The target is a Rieske domain-containing protein from Microbacteriaceae.

Target sequence: MVLPFPPDCPPDDAVSMEGTFYRLAVRGLAVDDSTTPACWLRPYETRKGDLYAKEHECAAHGLSLFGSKDDLDEARDINPRIAAKPVAAVTITTADGVLKHTPTDASASHHDWWTEPYDLIPEAIIIEAPREVA

Starting antibody Fv, numbered sequentially along each chain: VH: QITLKESGPTLVKPTQTLTLTCTFSGFSRSSDEVEISWIRQPPGKALEWLASIYWEDHKVYNPSLKSRLTVTKDTSKNQVVLTMTNMDPVDTATYYCARDDDYDLAYWGQGTLVTVSS VL: DIQMTQSPSSLSTSVGDRVTITCRASQDILYFLAWYQQKPGKAPKLLIYDASTLQSGVASRFSGSGSGTDFTFTISSLQPEDVATYFCQQTLRFPLTFGQGTKLEIK

Here is the predicted structure of the unmutated complex.
């Protein structure tokens, strides 16, 4: 069950954005080159949510995106698990919620996306098949 | 290359405390996000997850064993330590540490058999 | 807690045969399912993660399918070196839980 955002979430400094963002999808679950709902789990919907400290609870309600295809490709070059996942492109408009640029060591273009409505299950097009890993 | 190795006693008497050390190496640039899990397997039986520790010192324990378990880390030595109190013969098992990579256990140590006997 | 139930508990079949092992979760685990192979005296080896994705270095005769609560592991043509015990594991929620295992033997 998808839950409403906690208090003080989305962050005050998250902003509306538009453009193409990238998401790792799940192998074997795509239909007609589209993502399925299982590709769009927020961290709190899995055991990863148990790892968020209370002061970071808001981030567990955001969807992770790559802001740059080049950045995602670099991650796929060095991490076989990322290389093994299909890549989806999602087109985001200013009506689809707010985003915050949240770089990580693994991805300088990482963004968190708090969707509008909070329980939106996005659809996106698979643009790249999984790479075969040795 | 990621490697893990369990070390500690192979024989423990009932009521004693077991202390096992997992030593790991070959971490990537994102090693600060590496999760280490402890799993045991009694002879001929199913695997049982005991505990996980994340590099930000967040710890999760199997609820059925939580009162007996403590997991800690020593980043300077690339070690994770499991402590299990009040050992009993039913705790006889092979104990593994494994790297929790994303959502699954991709890398395992060779395991160490711990026998609990008088 | 999410219980994982494997079937069958043991299986004896011939080299070259297709082998099918099933795993059922007591709750919907989406695709959060891994399959492991364990030979006597050895640590488990991850074969399949995310229900259907083959781990690097694993032979292509191994495959996995399913989502939700019902999952299937298949060996397309059994080889002598595939004699082992096979376990499923759900990875969606703590506590992490494993199936009881399926012991595979050659007739």
């Amino acid at each position: 069950m998808v839950l409403p955002f906690p208090p003080d979430c989305p962050p005050d400094d998250a902003v509306s954005m538009e453009g193409t963002f990238y998401r790792l999808a799940v192998r074997g679950l795509a239909v007609d080159d589209s993502t399925t709902p299982a590709c769009w789990l927020r961290p709190y919907e899995t055991r990863k949510g148990d790892l968020y400290a209370k002061e970071h609870e808001c981030a567990a309600h955001g969807l992770s995106l790559f802001g740059s295809k080049d950045d995602l490709d670099e991650a796929r070059d060095i991490n076989p698990r990322i290389a093994a996942k299909p890549v989806a492109a999602v087109t985001i408009t200013t009506a689809d919620g707010v985003l915050k640029h949240t770089p990580t060591d693994a991805s300088a273009s990482h963004h968190d996306w708090w969707t509008e409505p909070y329980d939106l299950i996005p659809e996106a097009i698979i643009i790249e098949a999984p790479r075969e890993v040795a | 290359q990621i490697t893990l190795k369990e070390s500690g006693p192979t024989l423990v008497k009932p009521t004693q405390t077991l202390t096992l050390t997992c030593t790991f190496s070959g971490f990537s640039r994102s090693s600060d996000e590496v999760e280490i899990s402890w799993i045991r397997q009694p002879p001929g039986k199913a695997l049982e997850w005991l505990a996980s520790i994340y590099w930000e010192d967040h710890k999760v324990y199997n609820p059925s064993l939580k009162s007996r378990l403590t997991v800690t880390k020593d980043t300077s030595k690339n070690q994770v330590v499991l402590t299990m109190t009040n050992m009993d013969p039913v705790d006889t098992a092979t104990y593994y540490c494994a790297r929790d990579d994303d959502y699954d256990l991709a890398y395992w140590g060779q395991g160490t058999l711990v026998t609990v006997s008088s | 807690d999410i219980q994982m139930t494997q079937s069958p508990s043991s299986l004896s079949t011939s080299v070259g045969d297709r082998v099918t092992i099933t795993c059922r979760a007591s709750q919907d685990i989406l695709y959060f399912l891994a399959w492991y192979q364990q030979k006597p005296g050895k640590a488990p080896k991850l074969l399949i993660y995310d229900a259907s994705t083959l781990q690097s270095g694993v032979a292509s005769r191994f495959s996995g399918s399913g989502s939700g609560t019902d999952f299937t592991f298949t060996i397309s043509s059994l080889q002598p070196e595939d004699v082992a015990t096979y376990f499923c594991q759900q990875t969606l929620r703590f506590p992490l839980t494993f199936g009881q295992g399926t012991k595979l033997e050659i007739k």

All structures and binding effects here are computed, not measured.

## Mutant 1

Light leucine 30 goes to glycine and light serine 52 to aspartate. Leu30 rests against target Leu41, while Ser52 has no lasting contact. Predicted binding is worse than for the starting design, which remains the running best.

Asp52 reaches target Arg27, but Gly30 loses Leu41. The lost hydrophobic contact may outweigh the gain.

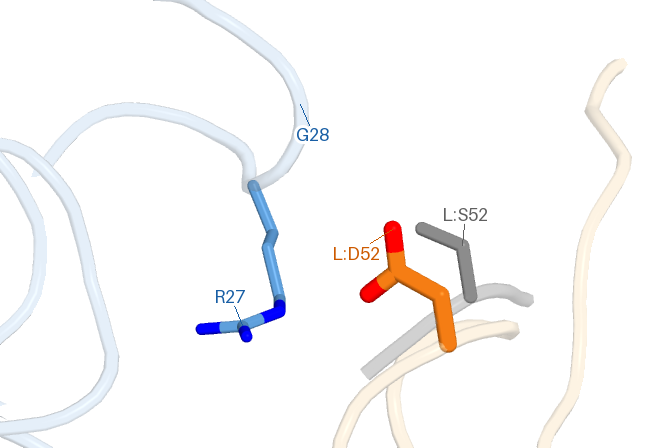
Light serine 52 (gray) to aspartate (orange), with target Arg27 and Gly28 (blue). Dashes in these pictures mark polar contacts in a single prediction; the text counts only contacts that most of the models share.

## Mutant 2

Heavy aspartate 100 goes to glutamine and heavy aspartate 104 to glutamate. The aspartates form salt bridges with target Arg47 and Arg81, respectively. The mutant is predicted to hold on about as tightly as the running best, which stays.

Both bridges disappear, as does heavy Tyr54's hydrogen bond to target Arg47. The contacts do not explain why this is tolerated.

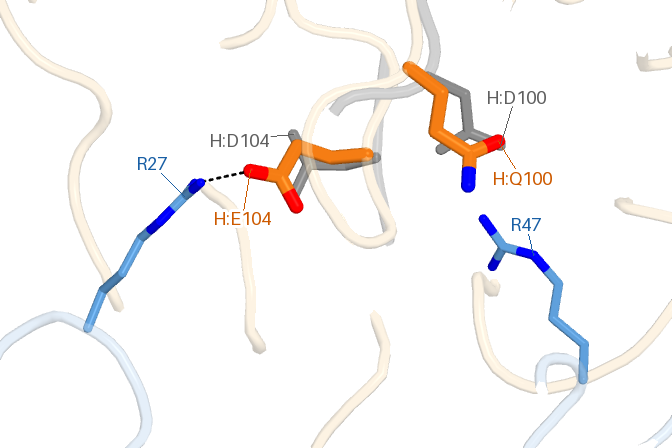
Heavy aspartate 100 to glutamine and aspartate 104 to glutamate, with target Arg27 and Arg47 and the old binder overlaid on the new pose.

## Mutant 3

Light tyrosine 31 goes to arginine and light phenylalanine 94 to methionine. Tyr31 lies against target Val26 and Ala38, and Phe94 against target Arg47 and Asp50. The substitutions badly hurt computed binding and are dropped.

No reliable pose emerges. A charge may suit the nonpolar Val26 patch poorly, but losing either ring could be responsible.

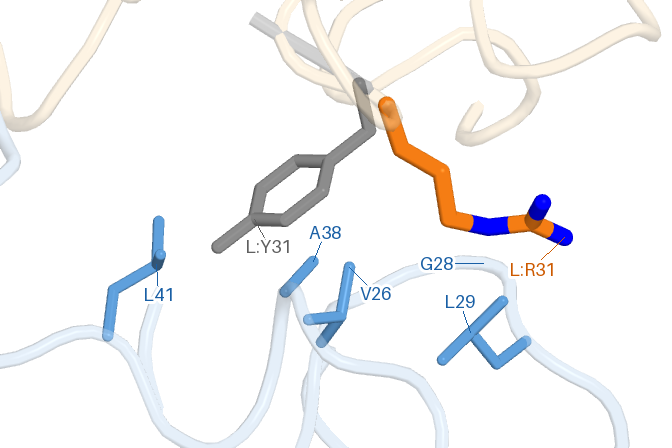
Light tyrosine 31 to arginine, with target Val26, Ala38 and Leu41.

## Mutant 4

Heavy aspartate 104 goes to alanine and light arginine 93 to glycine. Asp104 pairs with target Arg81, while Arg93 touches target Thr46 and hydrogen-bonds to the Glu45 backbone. Modelled binding is far inferior to that of the running best, which stays.

The binder cannot be placed with confidence. Mutant 2 tolerates losing the Arg81 bridge, so glycine may be loosening light CDR3, though neither substitution is tested alone.

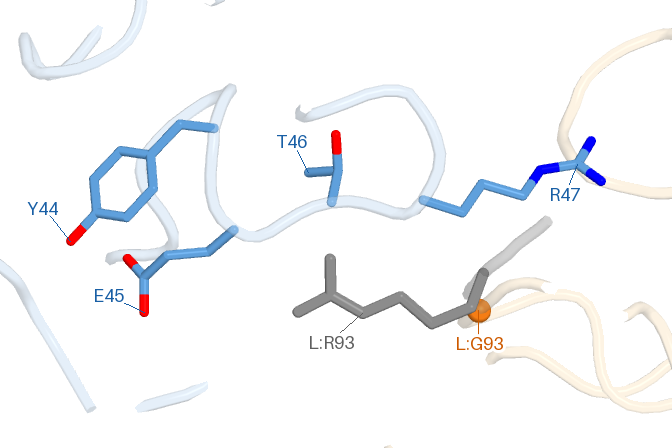
Light arginine 93 to glycine, with target Tyr44 through Arg47.

## Mutant 5

Light tyrosine 49 goes to tryptophan and light arginine 93 to histidine. Framework Tyr49 leans on target Arg81, and Arg93 contacts target Glu45 and Thr46. The binder is expected to hold the target about as firmly, and the running best stands.

Trp49 spreads onto target Ala84 and Lys85, while His93 loses the backbone hydrogen bond. These effects may cancel, or both may be small.

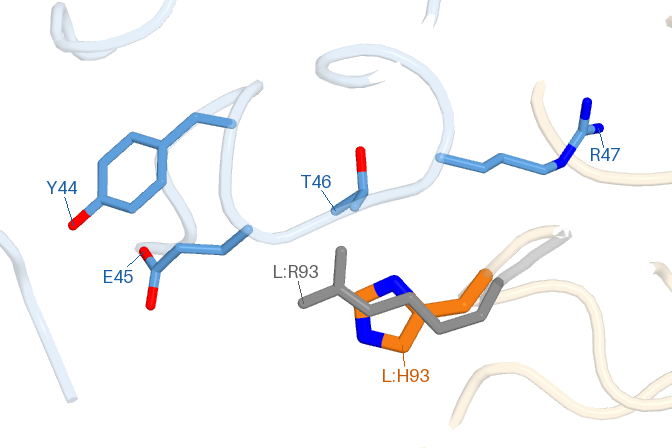
Light arginine 93 to histidine, with target Tyr44 through Arg47.

## Mutant 6

Heavy histidine 58 goes to asparagine and heavy tyrosine 103 to aspartate. His58, in CDR2, touches target Leu51. Tyr103, in CDR3, lies along target Thr46, Arg47 and Lys48, hydrogen-bonding to the first two. Predicted binding is better, making this the running best.

Asn58 hydrogen-bonds to the Leu51 backbone, and Asp103 keeps the backbone bond to Arg47 while adding a salt bridge. An acid plausibly suits this basic stretch, though either substitution could supply the gain.

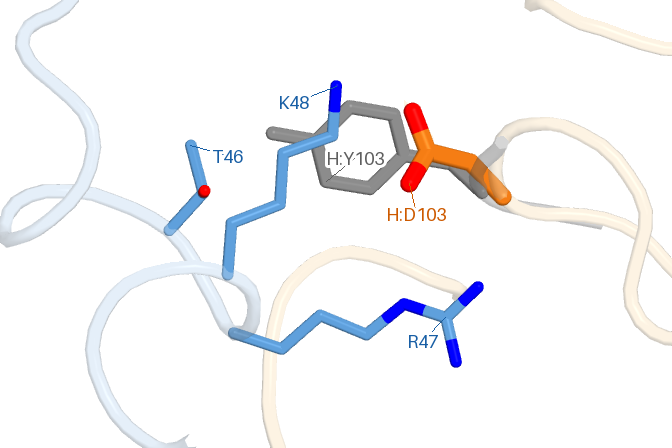
Heavy tyrosine 103 to aspartate, with target Thr46, Arg47 and Lys48.

## Mutant 7

Heavy tyrosine 54 goes to asparagine and heavy aspartate 102 to glutamate. Tyr54 hydrogen-bonds to target Arg47 and touches Leu51, while Asp102 now rests on target Arg81. The mutant is predicted to hold on more tightly than the running best and replaces it.

Asn54 only grazes Leu51, but Glu102 bridges to target Lys85 and makes a backbone hydrogen bond to Lys48. Heavy Glu35 gains bridges to target Arg47 and Lys48 as heavy Asp100 loses its Arg47 bridge. A longer acid and a removed ring may let the charges pair more favorably.

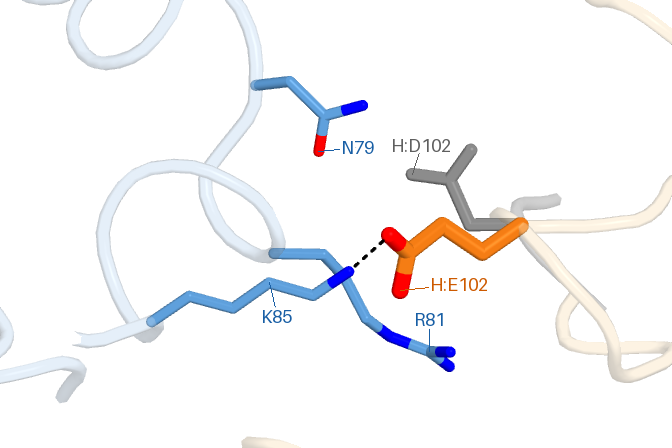
Heavy aspartate 102 to glutamate, with target Asn79, Arg81 and Lys85.

## Mutant 8

Heavy aspartate 32 goes to serine and heavy aspartate 100 to methionine. Asp32, in CDR1, sits near target Asp105, and Asp100 now pairs with target Lys48. The substitutions help computed binding, and both carry forward.

Ser32 just brushes Asp105, and Met100 lies against target Arg47. Heavy Asp103 gains a bridge to Arg47, while heavy Glu35 loses its bridge to Lys48. Relief of charge repulsion and added packing are both plausible causes.

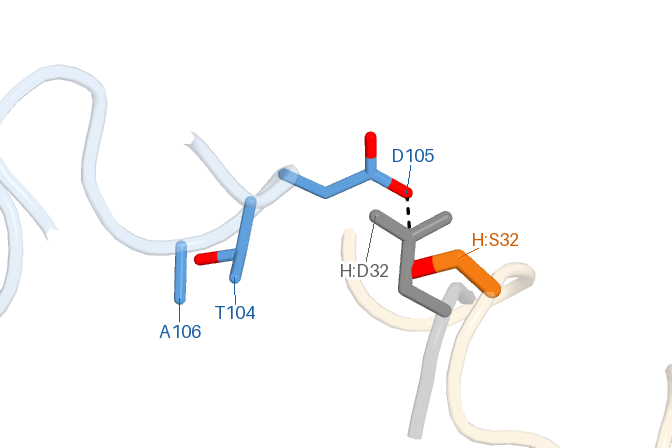
Heavy aspartate 32 to serine, with target Thr104, Asp105 and Ala106.

## Mutant 9

Light leucine 30 goes to isoleucine and light glutamine 55 to glutamate. Leu30 touches target Leu41, and Gln55 hydrogen-bonds to target Arg81. Modelled binding is essentially indistinguishable from that of the running best, which stays.

Ile30 preserves the hydrophobic contact, and Glu55 forms a salt bridge with Arg81. That arginine already has acidic partners, so another may add little.

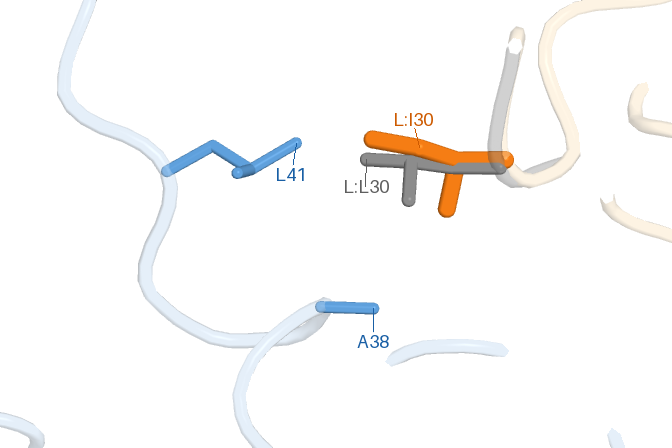
Light leucine 30 to isoleucine, with target Ala38 and Leu41.

## Mutant 10

Light threonine 53 goes to lysine and light arginine 93 to threonine. Thr53 hydrogen-bonds to target Arg27, and Arg93 now bonds to the target backbone from Tyr44 to Thr46. The binder is expected to hold the target less firmly, so neither is kept.

Lys53 touches Arg27 without the hydrogen bond, and Thr93 merely skims target Arg47. Like charges at Arg27 may hurt, as may the lost backbone bonds, although mutant 5 tolerates histidine at light 93.

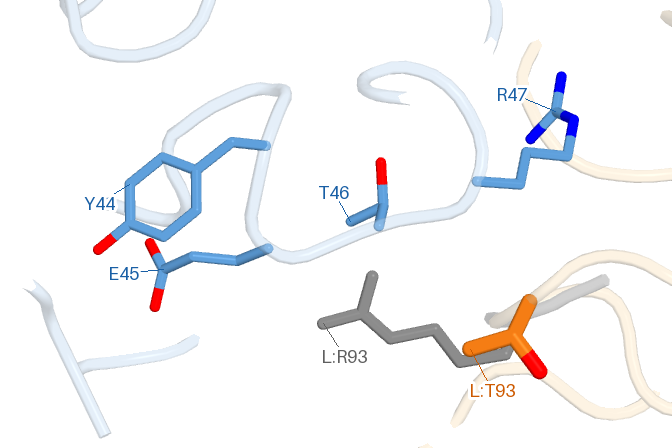
Light arginine 93 to threonine, with target Tyr44 through Arg47.

## Mutant 11

Light tyrosine 49 goes to phenylalanine and light serine 56 to threonine. Tyr49 leans on target Arg81, and Ser56 hydrogen-bonds to the backbone of target Ala134. Predicted binding is roughly equivalent, leaving the running best in place.

Phe49 still meets Arg81, as tryptophan does, suggesting that the ring matters more than the hydroxyl. Thr56 trades the hydrogen bond for contact with target Pro80.

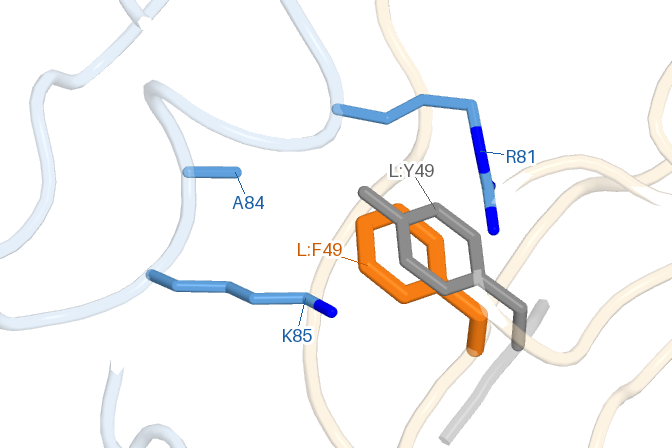
Light tyrosine 49 to phenylalanine, with target Arg81, Ala84 and Lys85.

## Mutant 12

Heavy arginine 29 goes to glutamate and heavy asparagine 58 to glycine. Arg29 has no stable contact, while Asn58 bonds to the backbone of target Leu51 and touches Ala53. The mutant is predicted to hold on about as tightly as the running best, which stays.

Glu29 also finds no partner, and Gly58 scarcely reaches Leu51. The asparagine's contacts therefore seem dispensable.

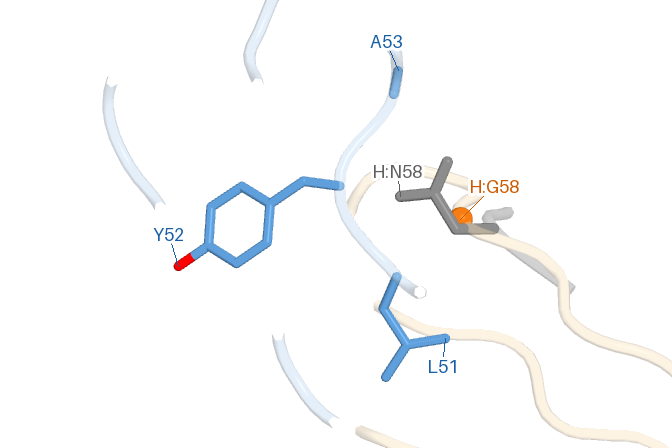
Heavy asparagine 58 to glycine, with target Leu51, Tyr52 and Ala53.

## Mutant 13

Heavy aspartate 103 goes to glutamate and light phenylalanine 94 to tyrosine. Asp103 pairs with target Arg47, and Phe94 sits against target Arg47, Asp50 and Leu51. The substitutions hurt computed binding and are dropped.

Glu103 bridges to both target Arg47 and Lys48, and Tyr94 keeps the ring's contacts. Light Arg93 loses its packing against target Glu45, but otherwise the contacts offer little explanation.

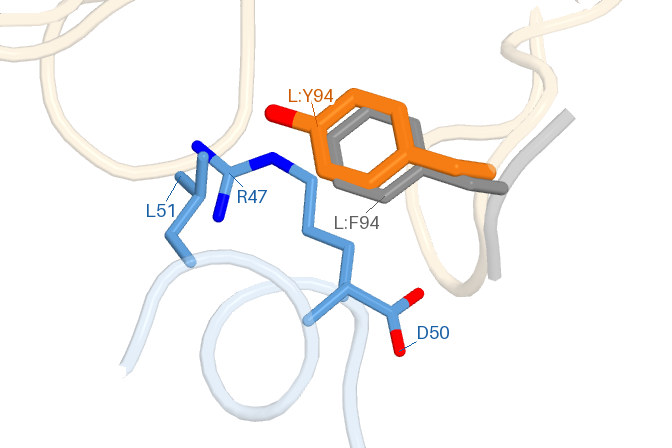
Light phenylalanine 94 to tyrosine, with target Arg47, Asp50 and Leu51.

## Mutant 14

Heavy arginine 29 goes to lysine and light phenylalanine 94 again to tyrosine. Arg29 lacks a steady partner, and Phe94 touches target Arg47, Asp50 and Leu51. Modelled binding is inferior to that of the running best, which stays.

Lys29 grazes target Asp105, Tyr94 keeps the same neighbors, and heavy Asn54 loses a hydrogen bond to the Leu51 backbone. Tyrosine is common to this mutant and the previous one, so its hydroxyl is the likely problem, perhaps being costly to bury.

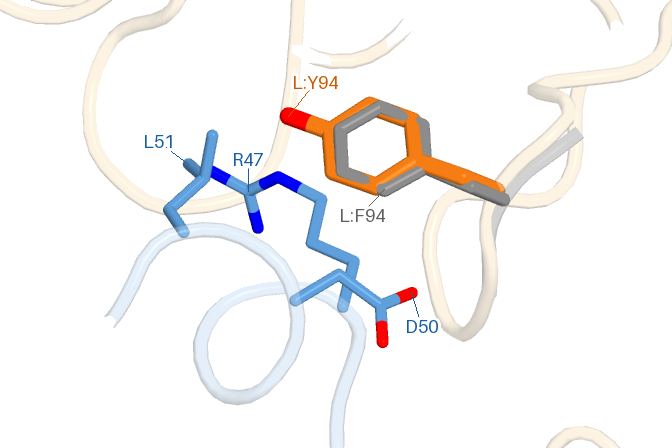
Light phenylalanine 94 to tyrosine, beside target Arg47, Asp50 and Leu51.

## Mutant 15

Heavy asparagine 58 goes to threonine and light phenylalanine 32 to aspartate. Asn58 contacts target Leu51 and Ala53, and Phe32 covers target Leu41 and Thr46. The binder is expected to hold the target less firmly, so neither is kept.

Thr58 retains the bond to the Leu51 backbone. Asp32 makes no lasting contact, and light Tyr31 loses target Val26 and Ala38. Since heavy 58 tolerates even glycine, disrupted hydrophobic packing in light CDR1 is the likelier cause.

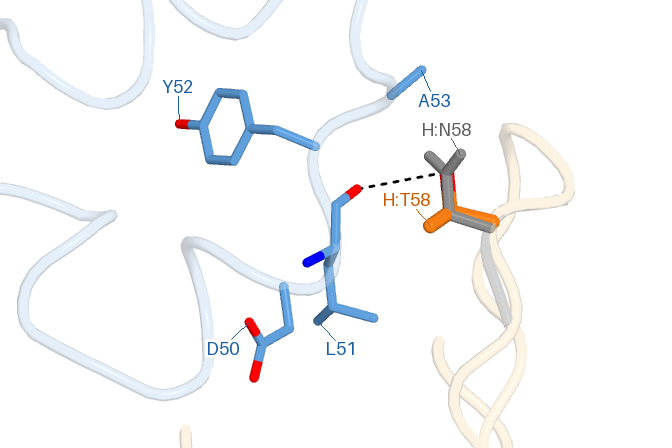
Heavy asparagine 58 to threonine, with target Asp50 through Ala53.

## The overall best

Mutant 8 is the overall best, with far better predicted binding than the start. It carries heavy Ser32, Asn54, Asn58, Met100, Glu102 and Asp103 with an unchanged light chain.

Final sequence: VH: QITLKESGPTLVKPTQTLTLTCTFSGFSRSSSEVEISWIRQPPGKALEWLASINWEDNKVYNPSLKSRLTVTKDTSKNQVVLTMTNMDPVDTATYYCARMDEDDLAYWGQGTLVTVSS VL: DIQMTQSPSSLSTSVGDRVTITCRASQDILYFLAWYQQKPGKAPKLLIYDASTLQSGVASRFSGSGSGTDFTFTISSLQPEDVATYFCQQTLRFPLTFGQGTKLEIK

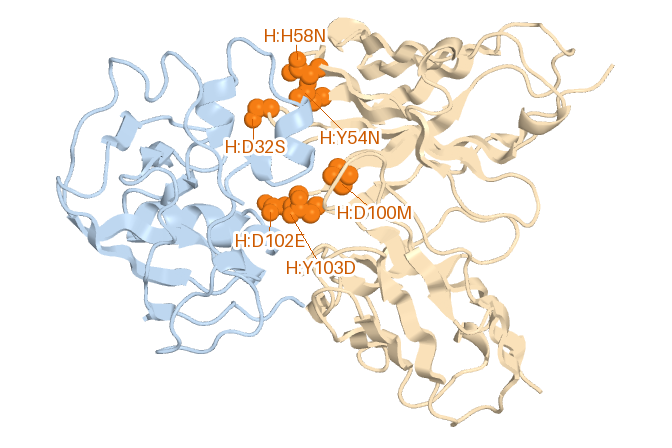
The final complex, with the target pale blue, the binder pale orange and substituted side chains as orange spheres.

## What this target wants

The predictions favor acids facing the target's basic residues: heavy 35 and 103 at Arg47, heavy 101 and 104 at Arg81, and heavy 102 at Lys85. They also favor methionine at heavy 100 against target Arg47 and asparagine at heavy 54 beside target Leu51, while heavy 58 is permissive. Because substitutions come in pairs, these individual preferences are inferences.

In the light chain, they favor hydrophobic side chains at 30 to 32 over target Val26, Ala38 and Leu41, an aromatic ring at 49, arginine at 93 along the target backbone, and phenylalanine at 94.

They argue against like charges near target Asp105 or Arg27, glycine at light 30 or 93, charges at light 31 or 32, and tyrosine at light 94. An extra salt bridge does not reliably improve predicted binding.